The target is a LexA family transcriptional regulator from Pantoea.

Target sequence: MSKYLTQCQSEVLQFISSQIAENGIAPTYTEIGKHFGYCASNAYLHVDVLVRKGHIHRVKGISRGITLTDTAAVEMPDINDSEYWYEGVFKPQLYQRDVVDAIKSAGMKVKEFA

Starting binder sequence: SGRERREEMEVARVFIESINYIKRTGDVSEATRERGKNILRRAAKGASEAAREPARALMEILDSFIPN

Predicted complex (target, then binder):
């Protein structure tokens, strides 16, 4: 099953994420519908797709029970590590390689830098 | 110094938020990459030169994602 979202699905997820970040609480189905111009029943169906694809959790019977799926954060190389600096000058290629390696270790694909 | 650490850590923090969005959604579209780059530009605005070079390096990484 594809984990990728359509543009419409991604927009719904982004709205939910932004509302949680701004307000500290999840939007209701009515609020989602109002934002996108459709009824709460359609908002429920859109959220249901996001639940089935594993991008959010939903607590049954709770009006603000949408939460974002917990994903392991990518372990970032410590940018202040002395290996990334030579006499106060940043070494961008070395830092980029370590960040790319961290991204690949988390299961994502990036192309080689020239 | 703690000041240098904070600026560079903020650049890294906002980058990781973009990476977590991509990991969560699988969305590597040009729109998503541009949004992440704009967040990095904003985080580096007014920052020292020491924080701007890492921001540029991280913006290049956002452009390197391969759709799957």
């Amino acid at each position: 099953m594809s984990k990728y979202l359509t543009q419409c699905q991604s927009e719904v997820l982004q709205f939910i994420s932004s509302q949680i970040a701004e307000n500290g609480i999840a939007p209701t189905y009515t609020e989602i519908g109002k934002h996108f111009g459709y009824c709460a029943s359609n908002a429920y169906l859109h959220v249901d797709v996001l639940v089935r694809k594993g991008h959010i959790h939903r607590v049954k019977g709770i009006s603000r029970g949408i939460t974002l799926t917990d994903t392991a954060a990518v372990e970032m190389p410590d940018i202040n590590d002395s290996e990334y600096w030579y006499e106060g000058v940043f070494k961008p290629q070395l830092y980029q390689r370590d960040v790319v390696d961290a991204i690949k270790s988390a299961g994502m694909k990036v192309k080689e830098f020239a | 110094s703690g000041r240098e650490r904070r600026e560079e850590m903020e650049v890294a923090r906002v980058f990781i938020e973009s990476i977590n969005y991509i990991k969560r959604t699988g969305d590597v579209s040009e729109a998503t990459r541009e949004r992440g780059k704009n967040i990095l530009r904003r985080a580096a605005k007014g920052a020292s030169e020491a924080a701007r070079e890492p921001a540029r390096a991280l913006m290049e990484i956002l452009d390197s994602f391969i759709p799957n």

All structures and binding effects here come from computation, not measurement.

## Design 1: Y21N and I61L

What happens when binder Tyr21 in helix 1 becomes asparagine and Ile61 in helix 3 becomes leucine?

Prediction: The pair is computed to be strongly unfavorable, with no reliable binding pose. In the starting binder, which remains the current lead, Tyr21 rests against target Gln14, while Ile61 sits among target Gln96, Val99, Val100 and Phe113. This design alone cannot separate the two effects.

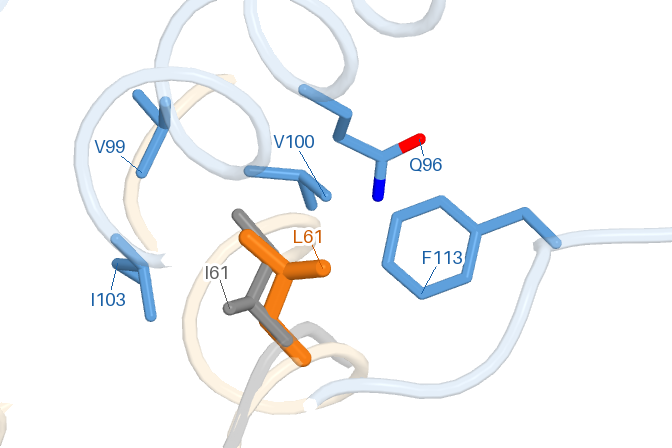
I61L overlaid on the earlier pose near target Gln96, Val99, Val100 and Phe113, with the old side chain gray, the new one orange and target residues blue. Each close-up shows one of several predicted models, with close polar atoms joined by dashes; the discussion ignores those that don't recur across predictions.

## Design 2: P67I

How does isoleucine compare with proline in the binder's C-terminal loop?

Prediction: P67I is predicted to bind more weakly, with an uncertain pose, and is dropped. Pro67 has no consistent target contact, but its ring may steady neighboring Ile66, which forms a backbone hydrogen bond with target Lys109.

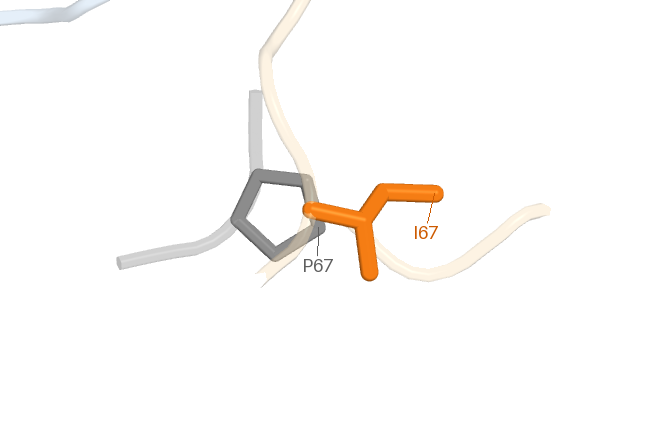
P67I overlaid on the earlier pose, with no target residue near enough to draw.

## Design 3: I19A

What does shortening binder Ile19 in helix 1 do?

Prediction: I19A is computed to be roughly neutral, and the current lead stands. Isoleucine lies against target Val74 and Met108, whereas alanine only grazes Met108. Binder Ala50 also loses contact with target Trp85. The contacts do not explain why these losses are tolerated.

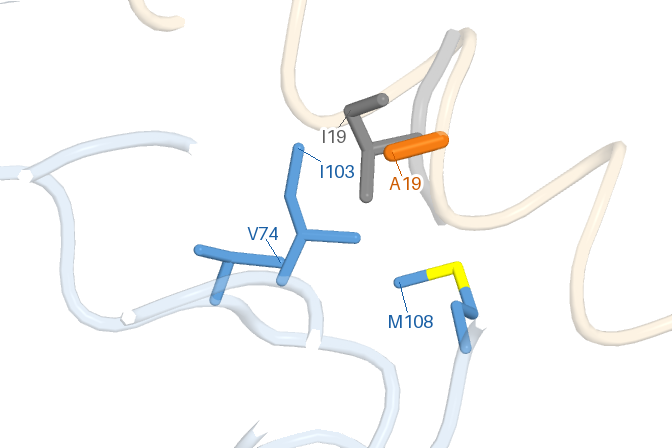
I19A beside target Val74, Ile103 and Met108.

## Design 4: R24S and G26T

What follows from serine near the end of binder helix 1 and threonine in the adjoining loop?

Prediction: The predicted effect is strongly negative, with no dependable pose, so neither substitution is kept. Arg24 only brushes target Leu13, Ser17, His55 and Thr69, and Gly26 has no lasting contact. The loop may need glycine's backbone freedom, although neither change is tested alone.

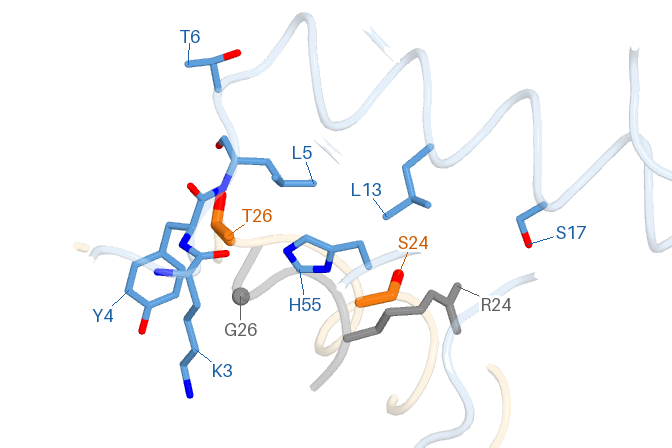
R24S and G26T overlaid on the earlier pose near target Leu13, Ser17 and His55.

## Design 5: E53F

How does an aromatic ring fare in place of Glu53 in binder helix 3?

Prediction: E53F is computed to be unfavorable and is set aside. Glutamate contacts target Phe90, but the variant cannot be placed reliably. Although phenylalanine could in principle stack there, this possibly exposed position may suit a charged side chain better.

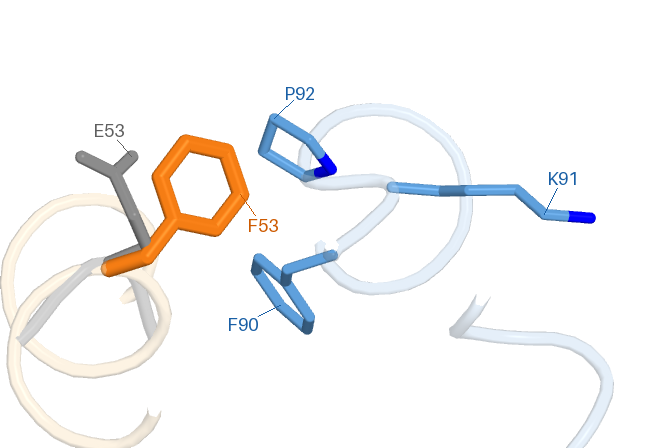
E53F overlaid on the earlier pose near target Phe90, Lys91 and Pro92.

## Design 6: I61L

What does I61L do on its own?

Prediction: This design is predicted to bind much more weakly, so Ile61 stays. No convincing pose replaces isoleucine's fit among target Gln96, Val99, Val100 and Phe113. Leucine is the same size but branches farther from the backbone, suggesting that shape matters here. This substitution could account for Design 1, leaving the effect of Y21N unknown.

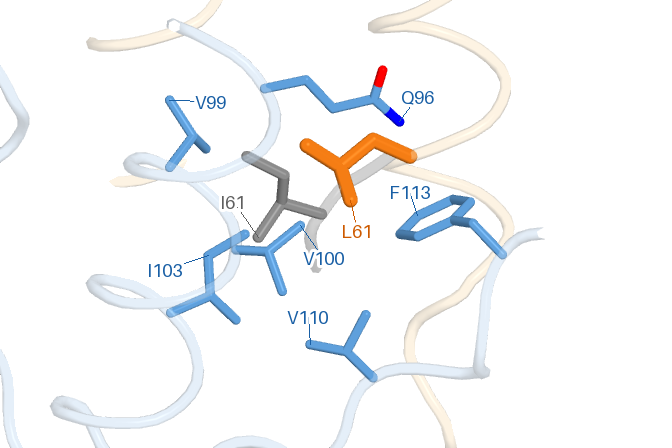
I61L among target Gln96, Val99, Val100 and Phe113.

## Design 7: I39R

What is the effect of a positive charge at position 39 in binder helix 2?

Prediction: I39R is computed to be favorable and becomes the current lead. Ile39 has no stable target contact, and arginine just reaches target Ala21, while binder Arg5 loses contact with target Asn80. These changes explain little, though arginine may suit an exposed surface better.

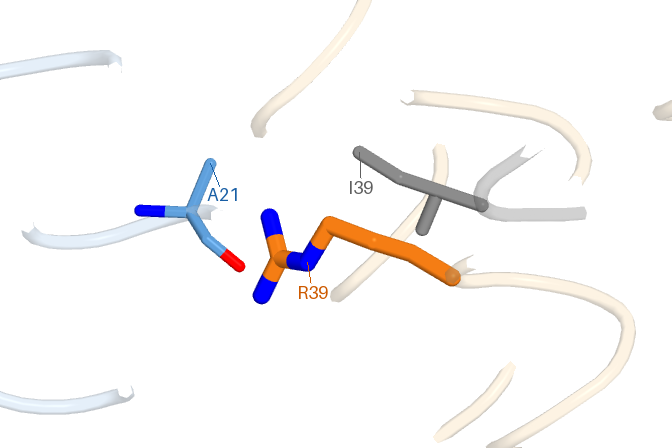
I39R near target Ala21.

## Design 8: E8L

What happens when Glu8 in binder helix 1 becomes hydrophobic?

Prediction: The predicted effect of E8L is negative, and glutamate is retained. Both side chains contact target Ile79 and Trp85, so leucine adds no partner. Elsewhere, binder Tyr21 loses target Gln14 and binder Leu58 loses target Val99, which may contribute to the decline.

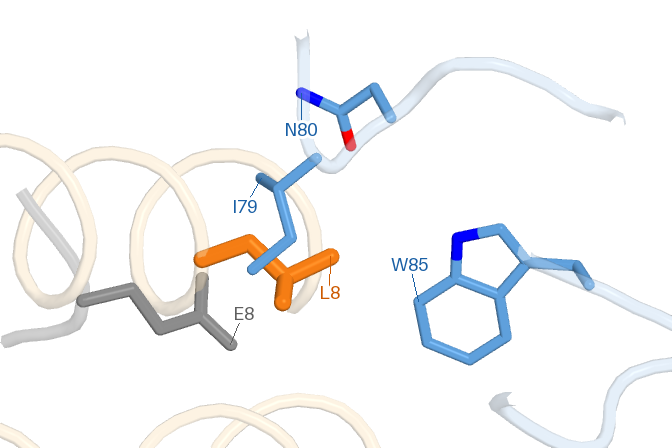
E8L beside target Ile79, Asn80 and Trp85.

## Design 9: T25Q

How does glutamine compare with threonine at the end of binder helix 1?

Prediction: T25Q is computed to be highly unfavorable and is discarded. Thr25 makes no persistent target contact and the variant has no reliable pose, so contacts offer no explanation. Threonine might help shape the end of the helix.

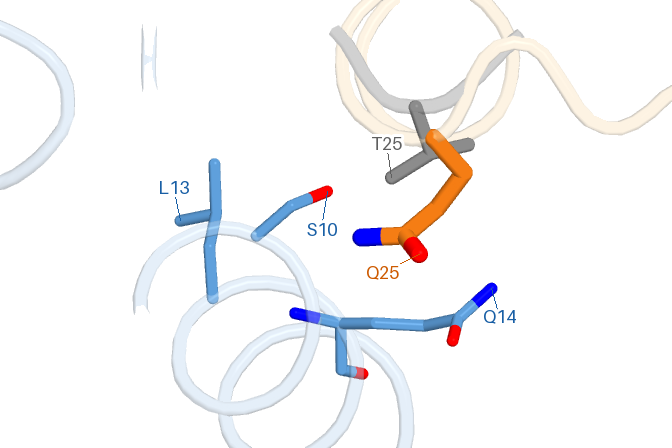
T25Q overlaid on the earlier pose near target Ser10, Leu13 and Gln14.

## Design 10: I16Q

What does a polar side chain do in place of Ile16 in binder helix 1?

Prediction: With I16Q, the design is predicted to bind more tightly, and this substitution joins I39R in the current lead. Isoleucine leans on target Met76, while glutamine forms a hydrogen bond with the backbone of target Val74. Its amide probably satisfies a polar group that isoleucine cannot. Binder Ile22 also gains contact with target Met108.

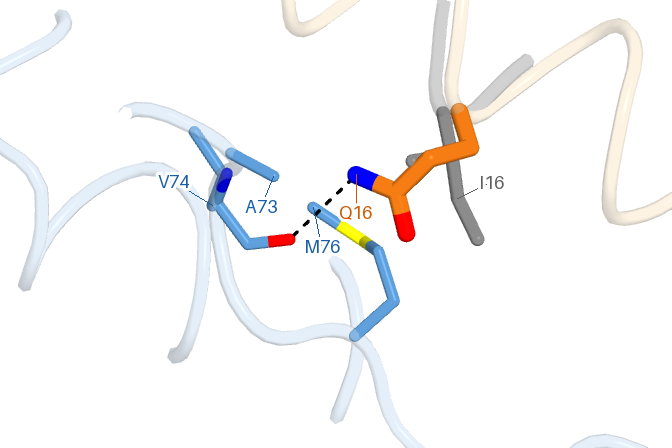
I16Q beside target Ala73, Val74 and Met76.

## Design 11: E8L

How does E8L fare with Gln16 now in the binder?

Prediction: The predicted effect is about neutral, and the current lead is unchanged. Leucine again keeps glutamate's contacts with target Ile79 and Trp85, while binder Leu58 and Ile61 lose target Val99 and Val100, respectively. Leucine offers no predicted advantage in either background.

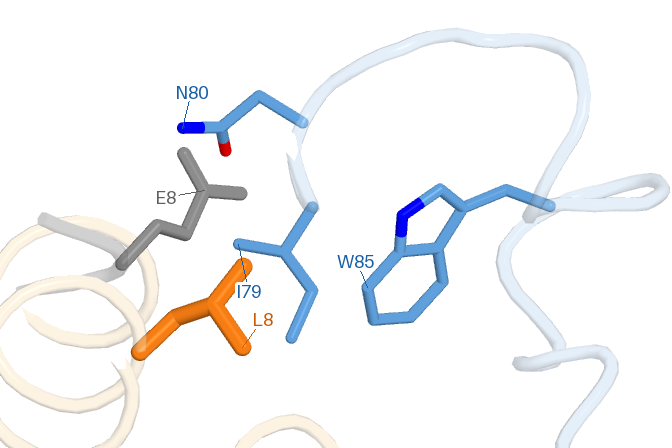
E8L with target Ile79, Asn80 and Trp85.

## Design 12: E8P

What about proline at the same position?

Prediction: E8P leaves computed binding essentially unchanged and is not adopted. Proline also contacts target Ile79 and Trp85, and is probably tolerated because it lies near the start of the helix.

Binder Met9 and Asp27 gain contacts with target Asn80 and Gln14, respectively, and binder Lys23 gains a hydrogen bond to the target's Ala72 backbone. Against this, binder Ile22 loses target Met108.

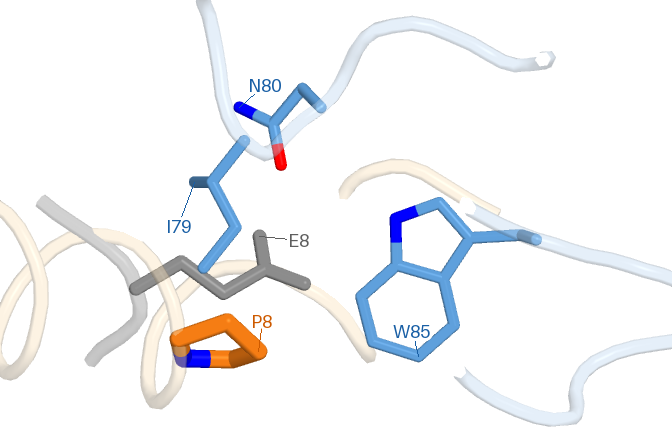
E8P beside target Ile79, Asn80 and Trp85.

## Design 13: I19A

What does I19A do in a binder carrying Arg39 and Gln16?

Prediction: Here it is predicted to bind far more weakly, with no settled pose, so Ile19 remains. Isoleucine now contacts target Met76 and Ile103 as well as Val74 and Met108. Alanine probably leaves a larger gap than in Design 3, suggesting that tolerance depends on the rest of the binder.

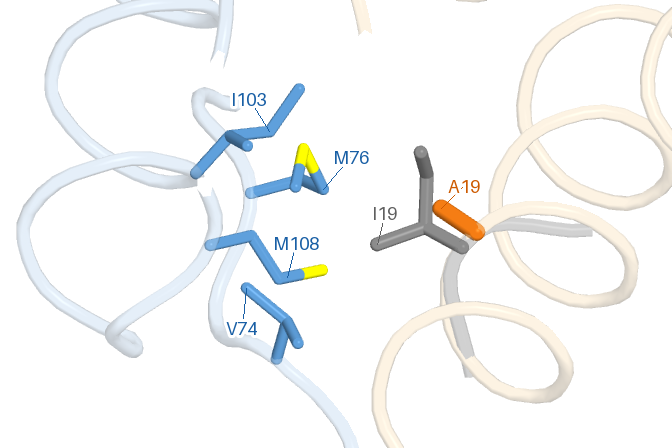
I19A overlaid on the earlier pose near target Val74, Met76, Ile103 and Met108.

## Design 14: P54L

What happens when leucine replaces proline in binder helix 3?

Prediction: The predicted effect of P54L is positive, and it enters the current lead. Pro54 contacts target Ile79, Trp85 and Phe90, and leucine exchanges Trp85 for Tyr95. Its longer hydrophobic side chain may fill this aromatic patch better.

Binder Arg5 gains target Trp85, binder Ala50 gains target Phe90, and binder Lys23 forms a hydrogen bond to the target's Ala72 backbone. The binder loses the Asn20 hydrogen bond to target Val74, the Ile22 contact with target Met108 and the Glu53 contact with target Phe90.

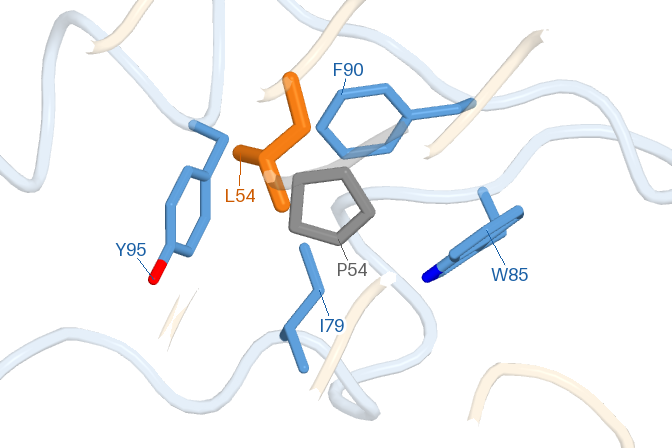
P54L among target Ile79, Trp85, Phe90 and Tyr95.

## Design 15: S64I and F65L

What comes of isoleucine at the end of binder helix 3 and leucine just after it?

Prediction: Together they are computed to be favorable, and both are carried forward. Ile64 keeps serine's backbone hydrogen bond with target Lys111 and contact with Phe113, and adds packing against target Val110 and Lys111. Leu65 retains phenylalanine's contacts with target Ile103 and Met108 but gives up Val110.

Binder Met9 gains target Ile79, binder Gln16 gains target Met76, and binder Ile19 trades target Met76 for Met108. Broader hydrophobic packing may explain the result, but neither substitution can be credited alone.

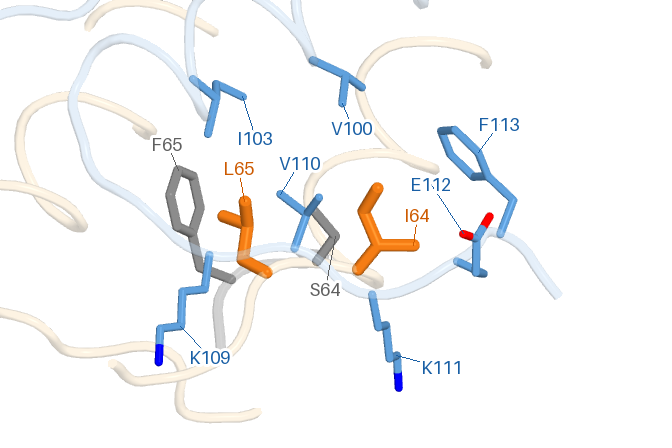
S64I and F65L near target Ile103, Val110, Lys111 and Phe113.

## Design 16: A12E

How does glutamate fare in place of Ala12 in binder helix 1?

Prediction: A12E is computed to make little difference and is not kept. Alanine only skims target Met76 and Tyr95, whereas glutamate contacts target Met76 and Ile79 and forms a hydrogen bond with Tyr95. Binder Met9 loses target Ile79, which, along with the cost of partly burying a charge, may offset the gains.

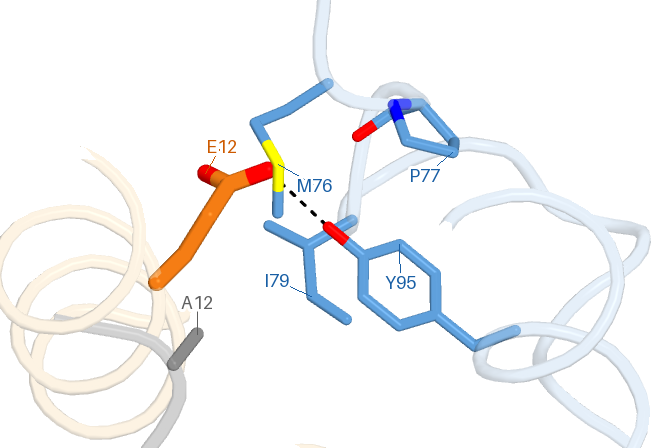
A12E near target Met76, Pro77, Ile79 and Tyr95.

## What the predictions favor

The best overall is Design 15, which carries I16Q, I39R, P54L, S64I and F65L and is predicted to bind much more tightly than the starting binder.

Final sequence: SGRERREEMEVARVFQESINYIKRTGDVSEATRERGKNRLRRAAKGASEAARELARALMEILDILIPN

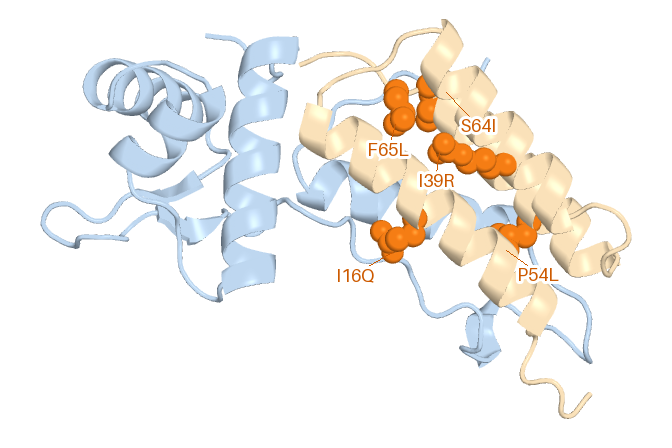
The final complex, with the target pale blue, the binder pale orange and side chains that differ from the start as orange spheres.

The predictions favor hydrophobic side chains along binder helices 1 and 3. Phe15 and Ile19 cover target Val74, Met76, Val99, Ile103 and Met108. Leu54 meets target Phe90 and Tyr95, and the beta-branched Ile61 fits against target Gln96, Val99 and Val100. As a pair, Ile64 and Leu65 extend this surface.

Hydrogen bonds complete the modelled interface, from binder Gln16 and Asn20 to the target's Val74 backbone, from binder Ala57 and Glu60 to target Gln96, and from the backbone at binder positions 64 and 66 to target Lys111 and Lys109. At the periphery, arginine is preferred to isoleucine at binder position 39.

The predictions argue against leucine at binder position 61, phenylalanine at 53 and alanine at 19 once that site is closely packed. They also favor keeping Thr25, Pro67 and the Arg24 and Gly26 pair, despite their scant target contact. The substitutions tried at positions 8 and 12 bring no predicted gain.